The target is a cytochrome c domain-containing protein from Sphingomonadales, and the sequence shown may be just one domain of it. The site is an exposed strand, together with the loop leading into it and the helices nearby.

Target sequence: MRRAVLPLLSMVSLGACASNEPPSDPAVMVQEAQARSDILADRFQKELLSALTAAMAADGPQGAISVCSSIAPALAAQISEESGATVRRTALRTRNPAASPDATERRVMESWAAAPFGVDGKPRRWSAYEGGQYRYMRAIPTMPMCLACHGENVAPEVMAAIRAHYPADQATGFASGQLRGAFSIRWEEAALARAIKGGEGAQRGLHP

The starting design is a 68-residue minibinder: DEEARRRMERDRDEARQLFKDAGFTQFEVSVNPRDENMPLIVREKDTGKLSWMEIDVARAAVADLARQ

Here is the predicted structure of the unmutated complex.
Amino acid sequence: MRRAVLPLLSMVSLGACASNEPPSDPAVMVQEAQARSDILADRFQKELLSALTAAMAADGPQGAISVCSSIAPALAAQISEESGATVRRTALRTRNPAASPDATERRVMESWAAAPFGVDGKPRRWSAYEGGQYRYMRAIPTMPMCLACHGENVAPEVMAAIRAHYPADQATGFASGQLRGAFSIRWEEAALARAIKGGEGAQRGLHP
Amino acid sequence: DEEARRRMERDRDEARQLFKDAGFTQFEVSVNPRDENMPLIVREKDTGKLSWMEIDVARAAVADLARQ
Repeated sequence: MRRAVLPLLSMVSLGACASNEPPSDPAVMVQEAQARSDILADRFQKELLSALTAAMAADGPQGAISVCSSIAPALAAQISEESGATVRRTALRTRNPAASPDATERRVMESWAAAPFGVDGKPRRWSAYEGGQYRYMRAIPTMPMCLACHGENVAPEVMAAIRAHYPADQATGFASGQLRGAFSIRWEEAALARAIKGGEGAQRGLHP
Repeated sequence: DEEARRRMERDRDEARQLFKDAGFTQFEVSVNPRDENMPLIVREKDTGKLSWMEIDVARAAVADLARQ
């Protein structure tokens, strides 16, 4: 029996892995997430502080408790819906237990606990990219105005209002300059991409 | 600012040394020269995770990893 064995030429045609678009650089996309998250955190802080100031003027520190219990969660939800990000406030010692941190948020805030200000005198920030998600955190330091409700010497009528709205409150005994909590903002990749496209003209007009 | 740049490079070198001394070889540290508030970029090689932080957060992260 003659077996003619022809050598089989193995033609492994590896299709060109040519992308018609260069790979996205997560470092570049994180810069967009950071800038947009700074704007969202600034908005949240400004609008909440405005409501808090009005409540303090009208009803004193007891009015401030009402703002935190009803307006702060509503504002977080509104900013999240309008931006496409998930925007929240969180703390190691919570007034509202719904603000309890996840493991990442806890680790970041624990590293800030002694000093919530960076070398530039601004609140400390942290960012990450992992698993298709961009994350941003910014420290919320205790300001002198916050001490009426968060300080070491909260008036008895204010403490009564705190306990009535927040029976599990942990958020007294702060000194000015201590870490009160953090803004925690997340972007899914698609949500960030939509935000960039929607704001592309406006962003180009804001050159430094 | 050249002084800010040199400070960032010192912080980068410190973070590199902290990871090395603790035996964590999976982390790469570089400088983000555009933001002195988050001057360090920490890359986890196995996962592709990227984090932007300052030296105090890096110190805490290494200490936390070392306790695990």

All structures and binding effects here are computed, not measured, and may be mistaken. Each round mutates the parent, the best binder so far, and is judged against it.

## Round 1: D56

What does D56->W do to binding? It is predicted to impair it severely. In the parent, D56 on the second helix forms a salt bridge with target R124. Tryptophan replaces that charge with a bulky ring, which may be why the variant finds no reliable pose.

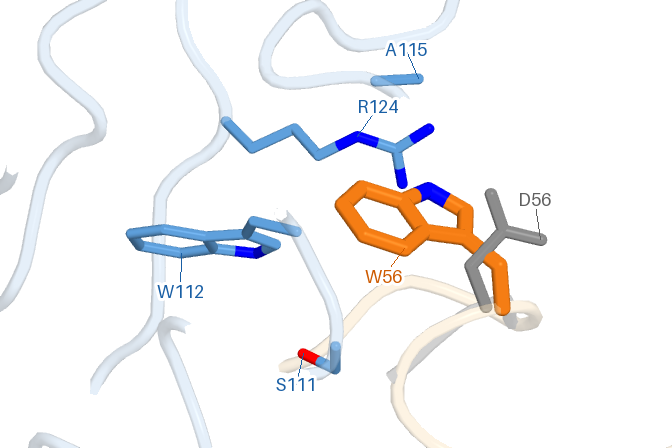
D56->W laid onto the parent's pose, with the old side chain gray, the new one orange, and target residues, including W112 and R124, blue. Here and below, any dashes link polar atoms that lie close in one sampled model; the text follows the consensus of the predictions, so the two can differ.

## Round 2: M38

Is binding stronger or weaker with M38->R? Much weaker, by prediction. The binder's loop residue M38 rests against target Q34, R125 and W126, whereas the arginine variant cannot be placed with confidence. A flexible, nonpolar side chain probably suits this patch better than a positive charge beside target R125.

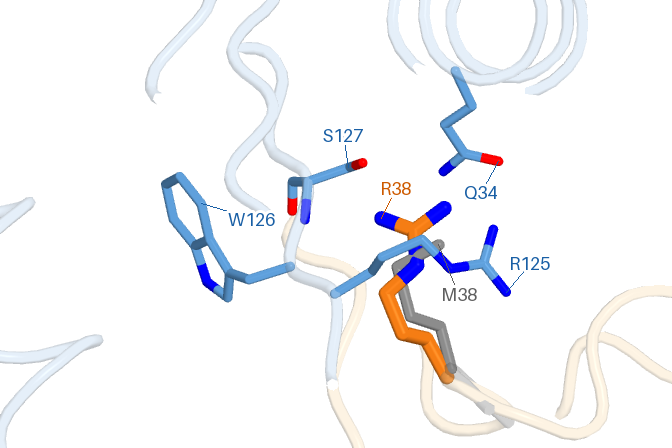
M38->R overlaid on the parent's pose, near target Q34, R125 and W126.

## Round 3: S51 and A58

S51->T with A58->V: keep or toss? Keep; modelled binding improves, and this becomes the parent. On the binder's third strand, S51 only grazes target W126, S127 and A128, while threonine, with its extra methyl group, packs against W126 and A128. Binder position 58, on the second helix, makes no lasting contact before or after.

Elsewhere, binder R34 gains a hydrogen bond to target Q31, and binder K49 no longer sits near the like charge of target R107. Better strand packing is a plausible cause, but neither mutation is tested alone.

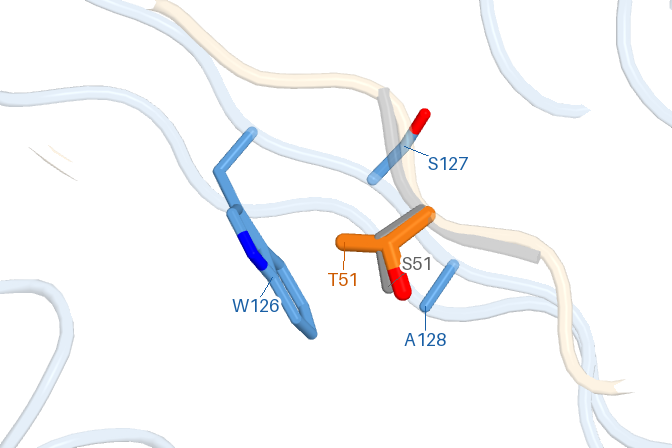
S51->T beside target W126, S127 and A128.

## Round 4: M38

Is binding preserved, improved or reduced after M38->S? Greatly reduced, in the prediction. Serine is probably too short and polar to replace methionine's packing along the target strand, and no convincing complex emerges. Avoiding a positive charge here is apparently not enough.

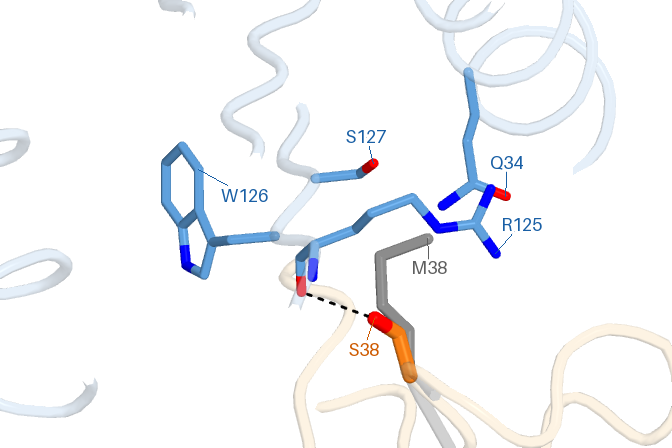
M38->S with target Q34, R125 and W126.

## Round 5: L50

How does L50->F affect binding? It is expected to weaken it sharply. L50, on the binder's third strand, shares a backbone hydrogen bond with target Y129. Phenylalanine could make the same bond, so that contact does not explain why the pose becomes uncertain. Perhaps the ring fits poorly where the strands pair.

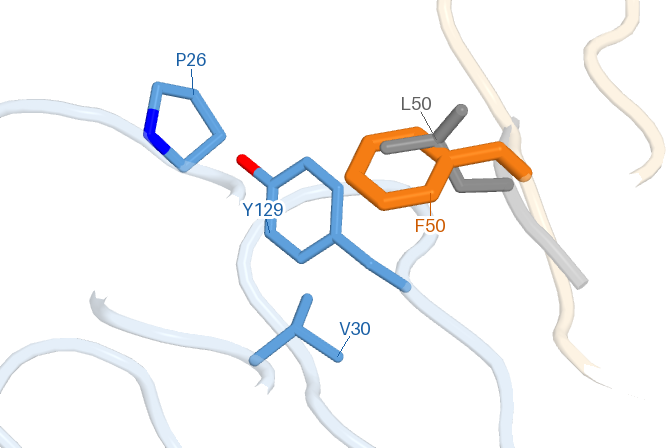
L50->F set onto the parent's pose, near target P26, V30 and Y129.

## Round 6: D35 and L50

Stronger or weaker with D35->E and L50->Y together? Predicted binding is far weaker, with no dependable pose. The parent's loop residue D35 forms a salt bridge with target R125 while lying near the negative target D120, and a longer acid might upset that balance. Tyrosine again puts a ring where the binder pairs with target Y129. Either mutation, or both, could be responsible.

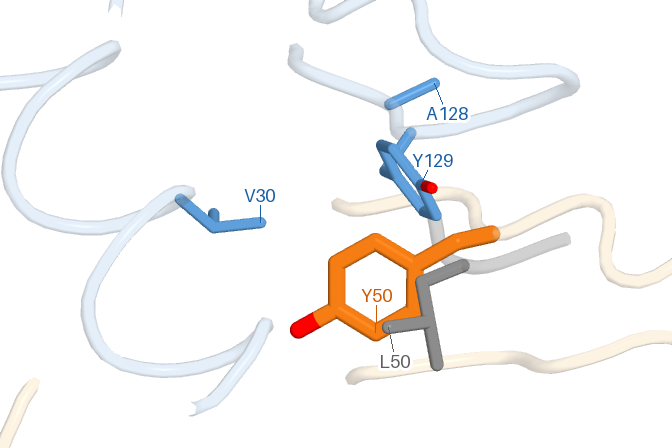
L50->Y laid onto the parent's pose, beside target V30, A128 and Y129.

## Round 7: A61

Should we keep or toss A61->E? Keep; computed binding improves greatly, giving a new parent. A61, on the binder's second helix, has no steady partner, while glutamate brushes target R107 and W126. Binder E54 also gains a hydrogen bond to target W112, and binder R34 loses its bond to target Q31. An acid near the positive target R107 plausibly helps, though such light contact does not fully explain so large a gain.

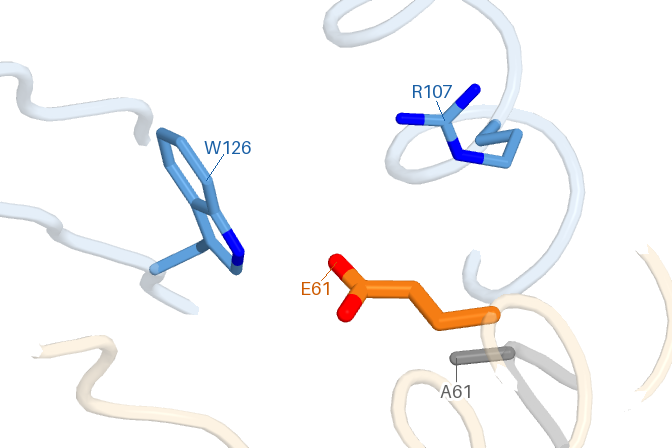
A61->E with target R107 and W126.

## Round 8: E54

Does E54->L preserve, improve or reduce binding? It is predicted to reduce it drastically. The binder's loop residue E54 hydrogen-bonds to target W112 and lies against target R124, forming a salt bridge. Leucine offers packing but no polar bonds, and the variant has no trustworthy placement. The missing charge is a likely cause.

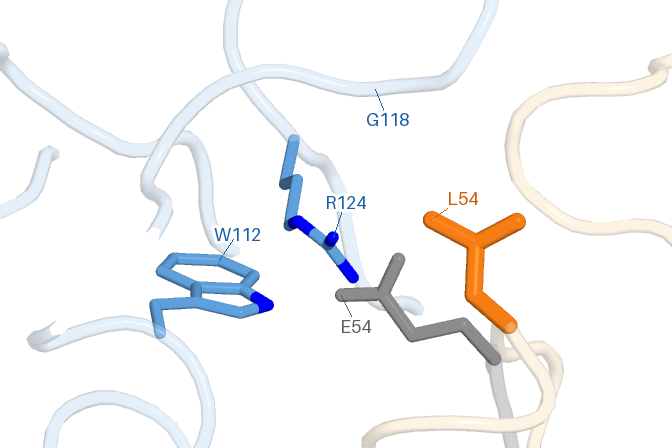
E54->L among target W112, G118 and R124.

## Round 9: D64

What happens to binding with D64->P? Modelled binding suffers badly, and the pose is left in doubt. In the parent, D64 on the second helix packs against target R107 and forms a salt bridge with it. Proline removes the charge and, lacking a backbone amide hydrogen, may also distort the helix.

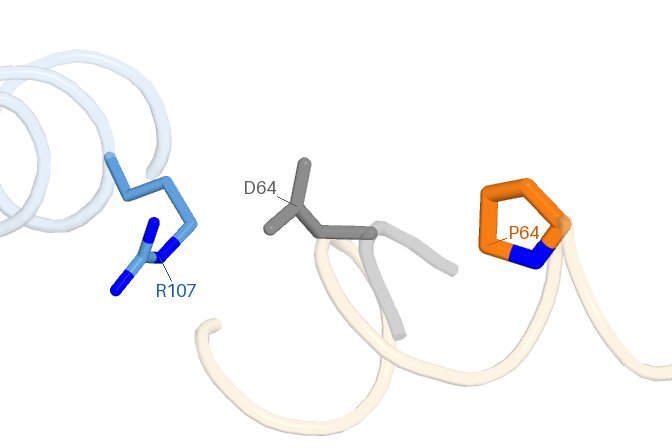
D64->P overlaid on the parent's pose, next to target R107.

## Round 10: N37

Which word fits binding after N37->E, stronger or weaker? Weaker, by a wide predicted margin. From its loop, binder N37 hydrogen-bonds to target D120 and the backbone of target P123 and R125, and nestles against D120, R124 and R125. Glutamate lacks the amide's hydrogen-bond donor and brings negative charge toward target D120, which probably explains why no clear pose remains.

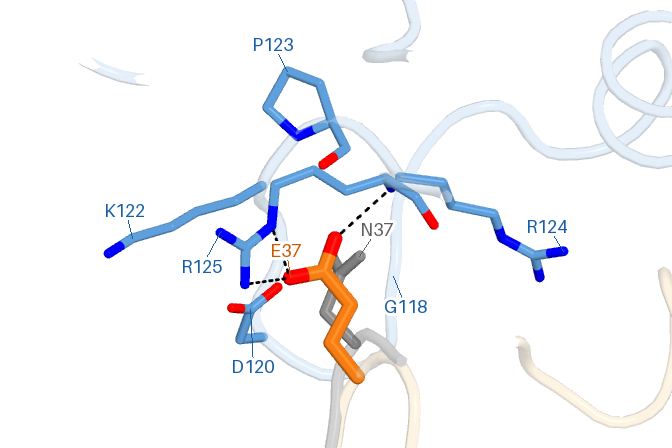
N37->E with target D120, P123, R124 and R125.

## Round 11: K49

K49->R: keep or toss, as far as binding goes? Either; predicted binding is about the same, so the parent stays. On the binder's third strand, arginine retains lysine's packing and salt bridge with target E130. It also approaches the positive target R107, and binder E54 loses its hydrogen bond to target W112, with little apparent net cost.

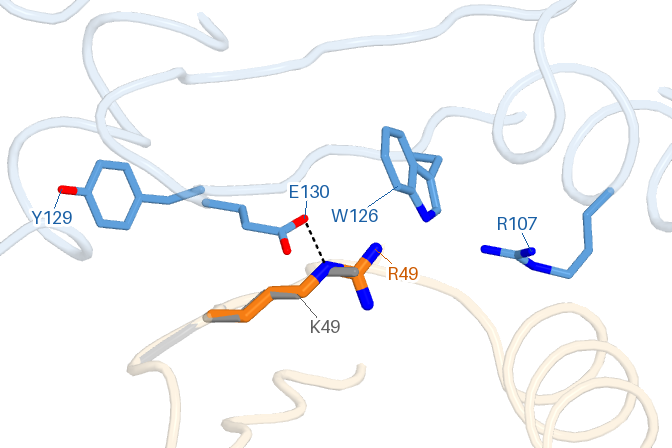
K49->R near target R107 and E130.

## Round 12: E54

Is binding preserved, improved or reduced following E54->D? Improved, by prediction, and the mutation is carried forward. Aspartate holds the salt bridge with target R124 but gives up glutamate's packing there and its hydrogen bond to target W112. Set beside the leucine result, this suggests that charge is what matters. The contacts do not show why the shorter acid does better.

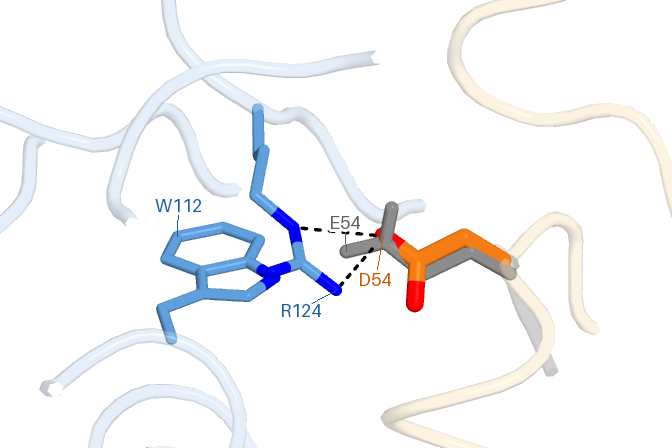
E54->D beside target W112 and R124.

## Round 13: E36 and D64

What do E36->N and D64->S do to binding? They leave computed binding roughly unchanged, and the parent stands. In the binder's loop, E36 leans on target V119 and D120, while asparagine keeps only V119. Serine at binder position 64 loses the salt bridge and scarcely reaches target R107. That bridge seems dispensable, unless the mutations offset each other, so proline's earlier effect may owe more to the backbone.

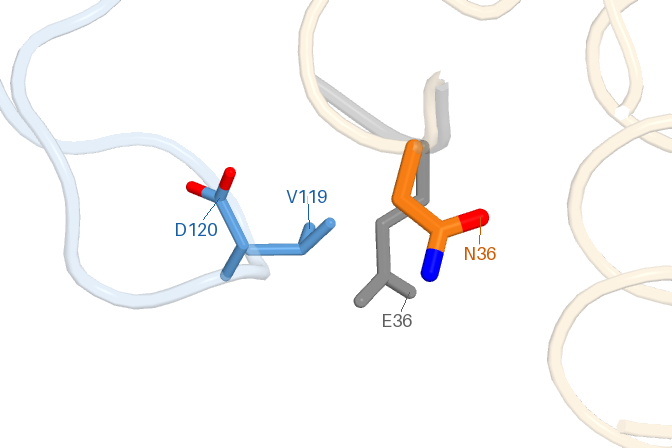
E36->N with target V119 and D120.

## Round 14: E36 and K49

Do E36->A and K49->M make binding stronger or weaker? Much weaker, as modelled. Alanine gives up most of the loop residue's contact with target V119 and D120. Methionine still touches target E130 but cannot form lysine's salt bridge. New packing between binder W52 and target A27 evidently does not compensate, and the loss cannot be assigned to either mutation alone.

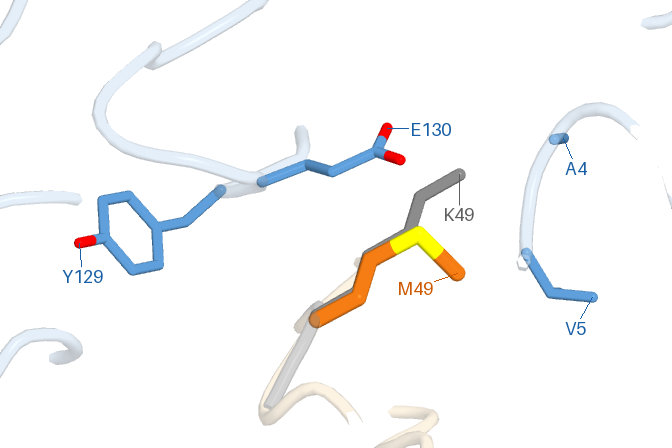
K49->M, with the old binder laid onto the new pose, near target Y129 and E130.

## Round 15: M38

Would you keep or toss M38->Y? Toss; predicted binding worsens greatly. Tyrosine retains methionine's contacts with target R125 and W126 and adds Q34, while binder W52 picks up target A27. However, binder D35 loses its salt bridge to target R125 and its closeness to target D120, and binder E36 leaves target V119. The rigid ring seems to shift the surrounding loop.

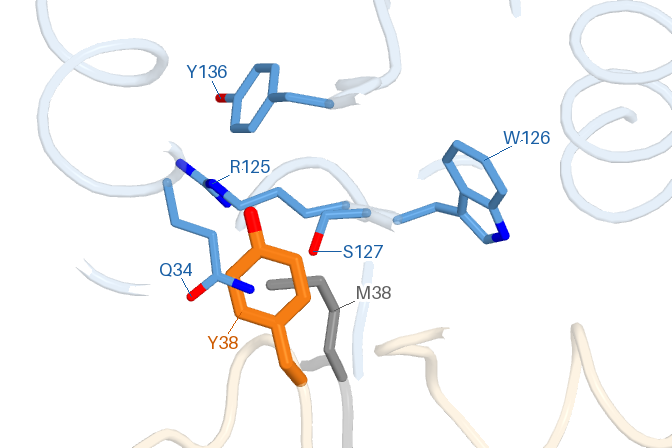
M38->Y among target Q34, R125, W126 and Y136.

## What this target wants

The best design comes from round 12 and carries S51->T, E54->D, A58->V and A61->E. It is predicted to bind far better than the start, with a confidently modelled interface.

Final sequence: DEEARRRMERDRDEARQLFKDAGFTQFEVSVNPRDENMPLIVREKDTGKLTWMDIDVVRAEVADLARQ

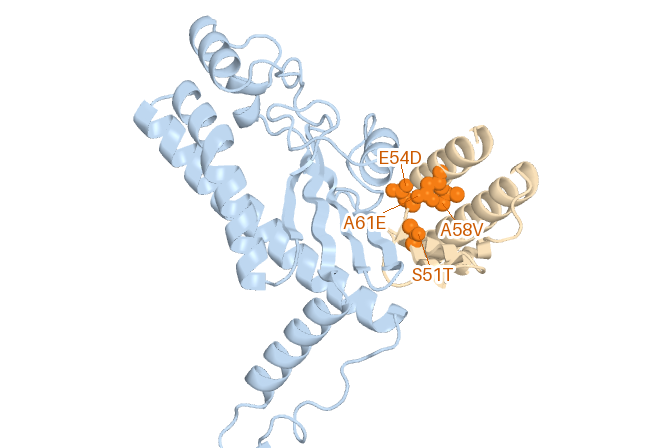
The final complex, with the target pale blue, the binder pale orange, and side chains that differ from the start as orange spheres.

The predictions favor a binder strand whose L50 and W52 pair through the backbone with target Y129 and S127, while its T51 and M53 pack against target W126. In the binder's loop, they favor a hydrogen-bonding amide at 37 and a flexible, nonpolar methionine at 38, with D35 alongside to meet target R125.

They also favor complementary charges on the binder: acids at 54 and 56 facing target R124, with aspartate preferred at 54, glutamate at 61 near target R107, and probably lysine or arginine at 49 facing target E130.

The binder changes to avoid, on these predictions, are hydrophobic replacements for the acids at 54 and 56, glutamate at 37, arginine, serine or tyrosine at 38, aromatic rings at 50, proline at 64, and trimming 36 to alanine while removing the charge at 49.